The starting design is an 82-residue minibinder set against a family 2 glycosyl transferase from Bacillaceae. Its first and third helices meet a mostly helical surface, where both touch the target's Met223 and Phe227.

Target: MLEQVSILIPYKPGHSQRDLNFEWIINFYQSAMPEAELCIGICNDKEFNKSKAVNLAAQQATRNIFVIADGDIVYDPSIIVEAVELLKENAWVVPFSKVINISRMDTNKILRRKPNWPLRVKVKAYQVEKYYKNFAGKLNVITREKFLTAGGFDERFYGWGGEDDAFCYAVNTLCGPFKRINGRKVYHLWHPHIVWKNSLNKEKNLRLLNLYKKANGNKDQIMDLIFSRES

Starting design: MAKRAIRSFRRYLKRVAKAFSEEDRRELEELLERVMKQRNADEVLLRLISIFFLYRTGGMDPEEFKEEIFEALREFLEEEKR

Predicted structure:
Amino acid sequence: MLEQVSILIPYKPGHSQRDLNFEWIINFYQSAMPEAELCIGICNDKEFNKSKAVNLAAQQATRNIFVIADGDIVYDPSIIVEAVELLKENAWVVPFSKVINISRMDTNKILRRKPNWPLRVKVKAYQVEKYYKNFAGKLNVITREKFLTAGGFDERFYGWGGEDDAFCYAVNTLCGPFKRINGRKVYHLWHPHIVWKNSLNKEKNLRLLNLYKKANGNKDQIMDLIFSRES
Amino acid sequence: MAKRAIRSFRRYLKRVAKAFSEEDRRELEELLERVMKQRNADEVLLRLISIFFLYRTGGMDPEEFKEEIFEALREFLEEEKR
């Protein structure tokens, strides 16, 4: 039942293709998952801070099951129904095993069609993204209680990445490992490549991420990292 | 076993507890000292993480934060006496 679900979407406006994609994605949720509450965390910072955006969306949320979803993916809504059921026996769920990167041409064809599932465009040109074992970005399903118990997303990650992996280390250590749904896919709408200009952000984020990696499986060290966050 | 986490939480509280009365600050420190001596202190720390998150993200005002922290610590210590 999707009535229990808040969809948390972190988003940074200001890029024409991403903004067009996002408008379509919003309408997709309204059409294909109308029972779910849609919560958008807008990032107004100079660089994208996904963690801050996710935490802002969580603050808006009124339901007890969170679907944390990037603002440019589309998927069969049935994978969320399956994921909600799996929460009965699992700490959290990553409800896909493949990312299908859609070409610019096919993305534009999709954007001209009614936002719903199934897609009314046969995706001809795509790239399957290789995932690593503990990849939990783009889409995951977790209860509000466990999201809070894991301290949400670490906002010290700024402008590069690593926040999804750090969240994964925190949840897996404090709450239990995720369950992956094998054989299911998410479709990633095309946008121009983002060039990370500030190598200092990358260096800082990698150092912080390494602390989480070393702390993985150690509750005291993970909780220490959480309490070390500044407001 | 929760030594690092409690130390970090205590450090955070010293920065934000300036709004607390001196009496409240003393009681808080006494409660934290007693929690540090418990083998299962990580149980209350998980609850404190939720309170910490809600305060930091604006879901809880400072007085509510204080009340929730004291409640969590006192309830934990009362359970351990049994």

All structures and binding outcomes here come from computation, not measurement. Each mutant is built on and compared with the reference, the best design so far, and its substitutions carry forward only if it becomes the new reference.

## R56K and T57Y

In helix 3, binder Arg56 hydrogen-bonds to the backbone of target Glu230, and Thr57 makes a backbone hydrogen bond with target Gln59. Would these substitutions change binding?

Prediction: Yes, it becomes much weaker. Lys56 gains a salt bridge to target Glu230 and Tyr57 a hydrogen bond to target Glu155, but binder Phe52 leaves target Phe227. Neither substitution can be blamed individually.

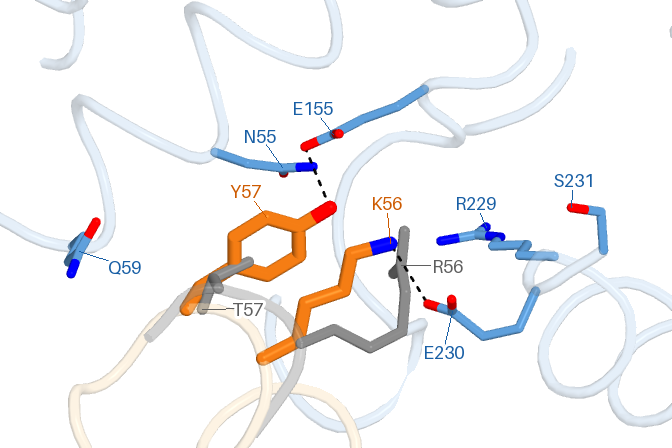
R56K and T57Y near target Gln59, Glu155 and Glu230, with old side chains gray, new ones orange and target residues blue. In every panel, a dashed line is a polar contact in that particular model; the text goes by what most predictions agree on, which may be fewer bonds.

## L46F and I49V

Also in helix 3, Leu46 touches target Thr149 and Leu174, while Ile49 nestles among target Thr149, Met223, Ile226 and Phe227. Does this pair strengthen, weaken or preserve binding?

Prediction: It weakens binding greatly, by this estimate. Phe46 additionally reaches target Lys219 and Met223, while the shorter Val49 loses Met223. Either an awkward ring or an underfilled pocket could be responsible.

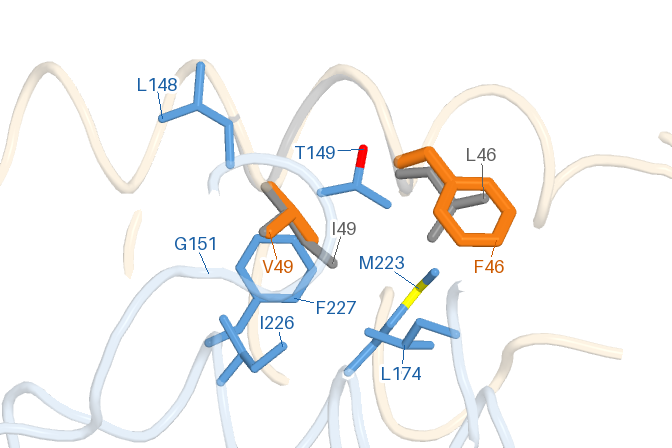
L46F and I49V beside target Thr149, Leu174 and Met223.

## L48Y

Binder Leu48 rests against target Phe227. Does tyrosine here strengthen or weaken the complex?

Prediction: It weakens it considerably. Tyr48 finds no lasting partner on the target. The rigid ring probably cannot reproduce leucine's hydrophobic fit.

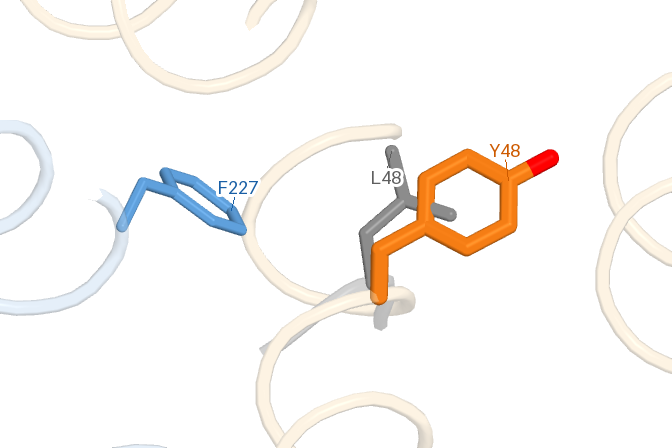
L48Y beside target Phe227.

## A5V and L46Y

In helix 1, Ala5 touches target Met223 and Phe227 and makes a backbone hydrogen bond with target Asp220. Leu46 meets target Thr149 and Leu174. Is this mutant a poorer binder than the reference?

Prediction: Yes, far poorer. Tyr46 hydrogen-bonds to target Lys219, but binder residues 4 and 5 both lose their backbone bonds to Asp220. Valine may crowd helix 1, though tyrosine could share the blame.

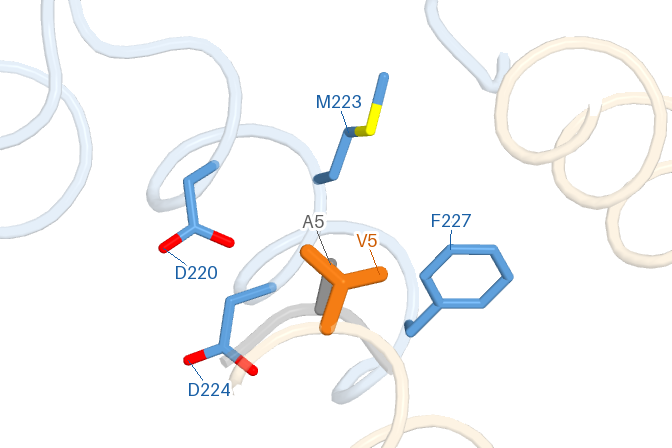
A5V beside target Asp220, Met223 and Phe227.

## S8V

Ser8, in helix 1, hydrogen-bonds to target Asp224 and Ser228 and touches Phe227. Does valine tighten or loosen the modelled complex?

Prediction: It loosens it sharply. Val8 touches the same residues but has no hydroxyl to bond with them, a likely cost beside a charged aspartate. Binder Arg4 also lets go of target Asp220, forming a salt bridge with Asp224.

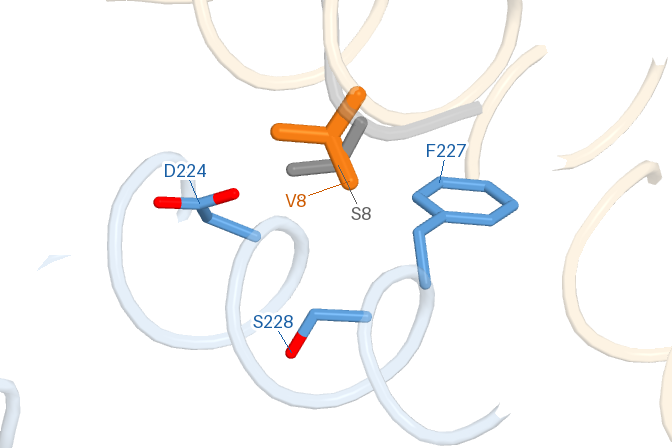
S8V beside target Asp224, Phe227 and Ser228.

## I49Q

Binder Ile49 sits among target Thr149, Met223, Ile226 and Phe227. Would glutamine make any difference to binding?

Prediction: Yes, binding is far weaker. Gln49 trades target Met223 for Gly151, and binder Leu45 and Leu46 each lose a hydrophobic partner. A polar amide seems ill suited to this greasy pocket.

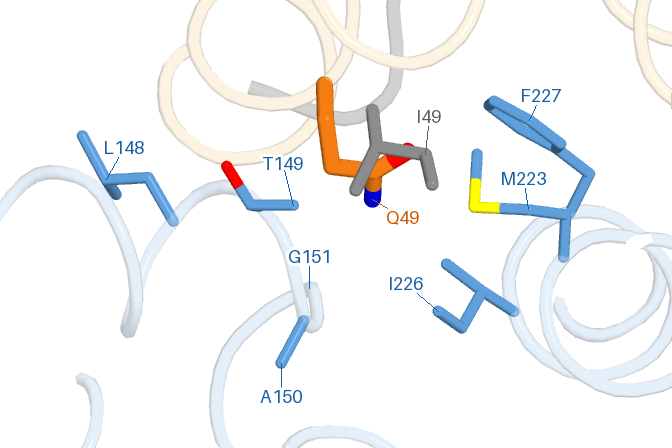
I49Q among target Thr149, Gly151, Met223 and Phe227.

## A5W

Binder Ala5 lies close to target Asp220, Met223 and Phe227. What is the best estimate for tryptophan here: stronger, weaker or preserved binding?

Prediction: Much weaker. Trp5 still touches Met223 and Phe227, but the backbone bonds from binder residues 4 and 5 to Asp220 disappear. The large ring probably keeps helix 1 from seating closely.

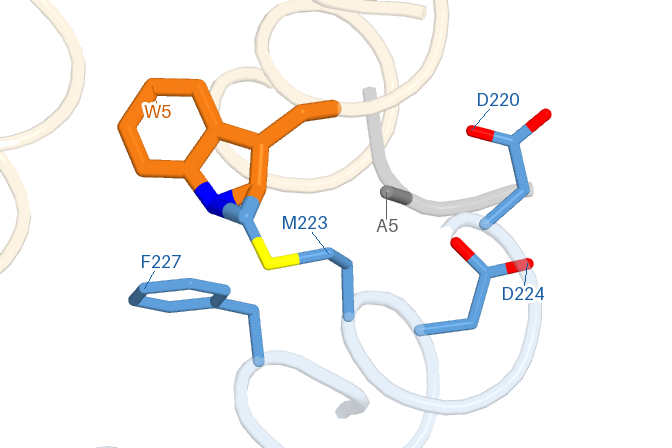
A5W beside target Asp220, Met223 and Phe227.

## R15Q

Further along helix 1, Arg15 only grazes target Glu230. Does glutamine strengthen or weaken the complex?

Prediction: It weakens it. Gln15 grazes the same residue, so the contacts offer no explanation. Losing a positive charge near the glutamate is one possibility.

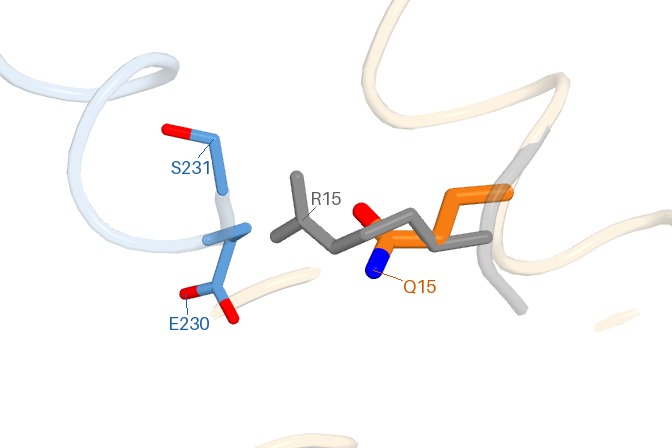
R15Q near target Glu230 and Ser231.

## I49Y

This mutant puts a ring where Ile49 meets target Thr149, Met223, Ile226 and Phe227. Is it a poorer binder than the reference?

Prediction: Yes, by a wide margin. Tyr49 gains target Leu148 but loses Ile226, and the binder shifts position. Along with the valine and glutamine mutants, this suggests that the pocket needs isoleucine's shape as well as its hydrophobicity.

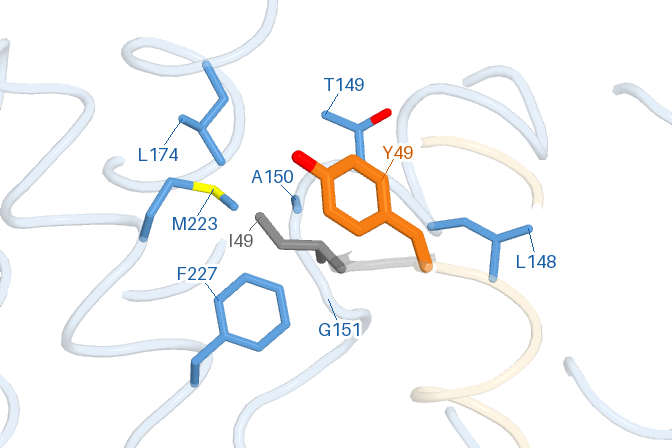
I49Y among target Leu148, Thr149, Met223 and Phe227.

## A2Y and L46K

Ala2, in the loop before helix 1, brushes target Asp220, and Leu46 touches target Thr149 and Leu174. Does the pair tighten or loosen the modelled complex?

Prediction: It tightens it, and this mutant becomes the reference. Tyr2 spreads over target Lys219, Asp220 and Met223. Lys46 keeps leucine's partners, adds Met223 and hydrogen-bonds to the Leu174 backbone, despite the like charge of nearby Lys219. Tyrosine's broad face and lysine's flexible, polar-tipped chain could both help, but their effects are not separated.

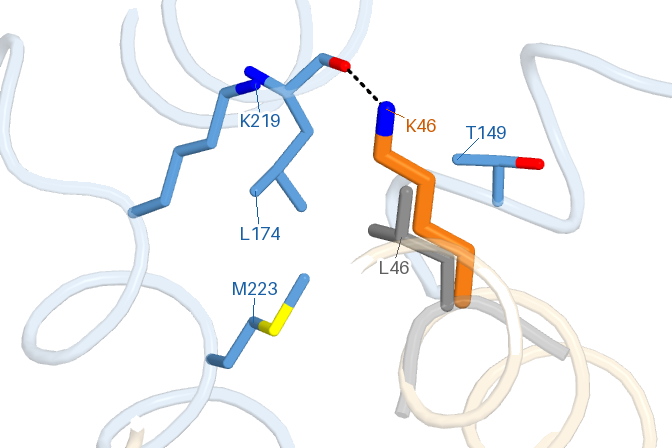
L46K beside target Thr149, Leu174, Lys219 and Met223.

## A5M

Binder Ala5 is still tucked against the target around Met223. Would flexible methionine in its place change binding?

Prediction: Yes, binding is much weaker. Met5 touches target Thr149 and Met223, but the binder moves and its Tyr2 loses hold of target Lys219, Asp220 and Met223. As with valine and tryptophan, there appears to be too little room.

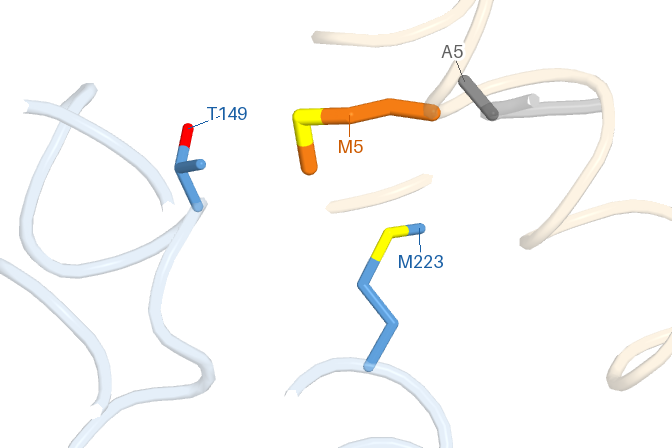
A5M near target Thr149 and Met223, with the old binder laid onto the new pose.

## S50G and G58D

Binder Ser50 touches target Leu148, and Gly58, in the loop after helix 3, skims target Gln59. Do these substitutions strengthen, weaken or preserve binding?

Prediction: They roughly preserve it, by this estimate, so the reference stays. Gly50 now only skims Leu148, and Asp58 remains marginal. Both positions seem peripheral, unless their effects cancel.

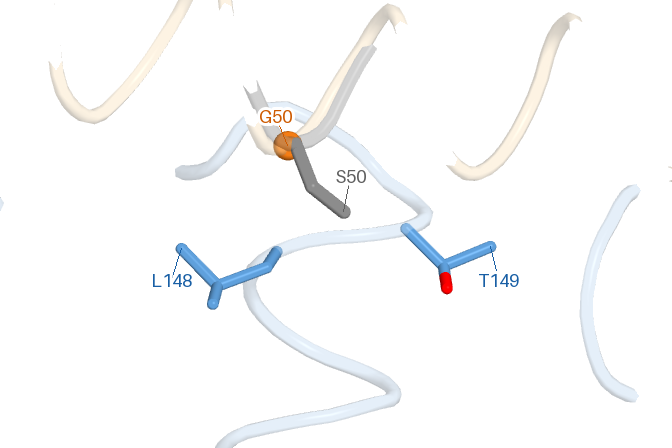
S50G beside target Leu148 and Thr149.

## R4Q and F53G

Binder Arg4 lies along target Asp220, Gln221 and Asp224. Phe53, in helix 3, fills a pocket lined by target Asn55, Phe147, Leu148, Gly151 and Gly152. Does the pair strengthen or weaken the complex?

Prediction: It weakens it severely. Gln4 keeps the backbone bond to Asp220 and loses Gln221, while Gly53 holds nothing. The emptied pocket is the likelier cause, though neither substitution is tested alone.

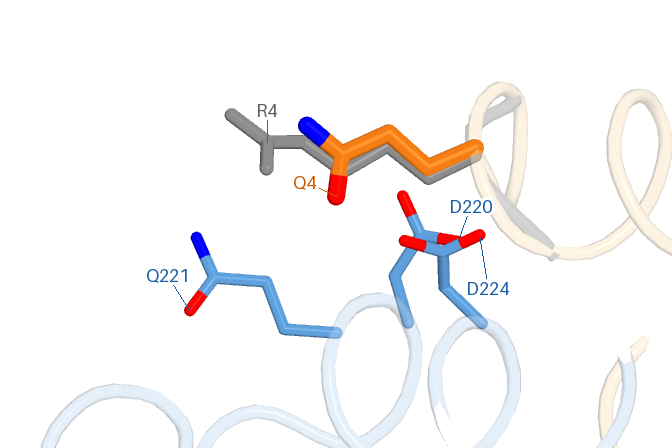
R4Q beside target Asp220, Gln221 and Asp224.

## L45A and F53M

Binder Leu45 leans on target Met223, and Phe53 occupies the pocket by target Phe147 and Gly151. Is this mutant a poorer binder than the reference?

Prediction: Yes, much poorer. Ala45 still touches Met223, but Met53 retains only Gly151. A flat ring probably covers this glycine-lined surface better than a slim chain, although shortening Leu45 may also hurt.

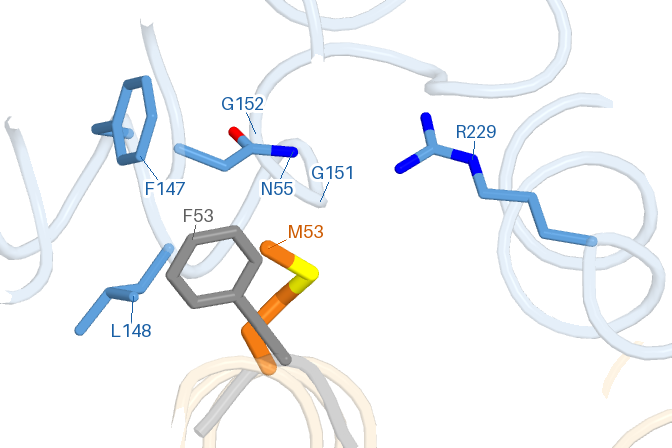
F53M near target Phe147, Leu148 and Gly151.

## F52R

In the reference, binder Phe52 rests on target Ile226 and Phe227. Does arginine tighten or loosen the modelled complex?

Prediction: It tightens it, giving a new reference. Arg52 gives up those hydrophobic contacts and forms a salt bridge with target Glu230. That pairing apparently outweighs both the lost packing and any repulsion from target Arg229.

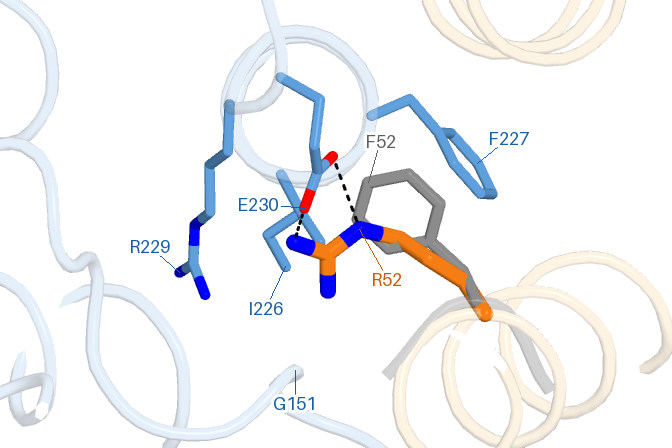
F52R near target Phe227, Arg229 and Glu230.

## R56N

Binder Arg56 now forms salt bridges with target Glu155 and Glu230. Would asparagine change binding?

Prediction: No, essentially not, and the reference stays. Asn56 has no stable target contact, while binder Ser8 and Arg52 pick up target Phe227. Those gains may compensate, or Arg52 may already satisfy Glu230.

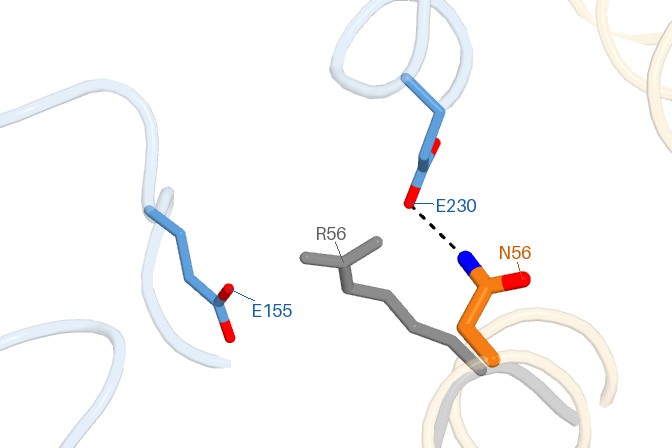
R56N near target Glu155 and Glu230.

## What the target favors

The best design carries A2Y, L46K and F52R. It is predicted to bind far better than the start, with a confidently modelled interface.

Final design: MYKRAIRSFRRYLKRVAKAFSEEDRRELEELLERVMKQRNADEVLKRLISIRFLYRTGGMDPEEFKEEIFEALREFLEEEKR

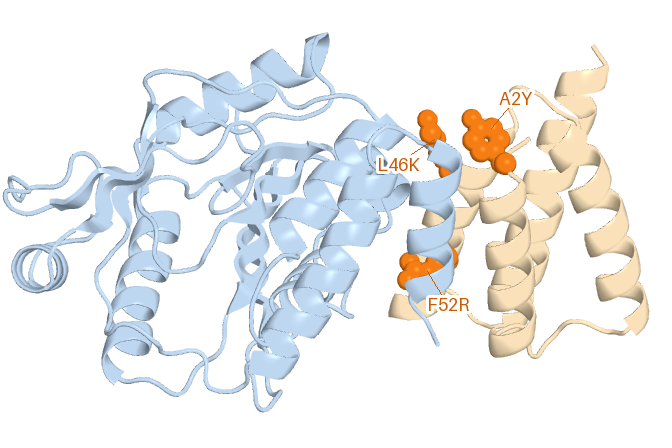
The final complex, with the target pale blue, the binder pale orange and side chains that differ from the start as orange spheres.

The predictions favor a closely fitted hydrophobic center. Binder Ile49 and Leu48 suit the patch around target Phe227, and Phe53 appears to suit the pocket by target Phe147 and Gly151, though it is only replaced alongside other substitutions. Helix 1 does best with tiny Ala5 against target Met223 and hydrogen-bonding Ser8 beside target Asp224.

Around that center, the predictions favor Tyr2 and Lys46 as a pair, and positively charged Arg52 and Arg15 near target Glu230. Binder positions 50, 56 and 58 seem more forgiving in the mutants that preserve predicted binding. The substitutions to avoid are added bulk at 5, loss of the hydroxyl at 8, tyrosine at 48, a polar or aromatic residue at 49, and probably loss of the ring at 53.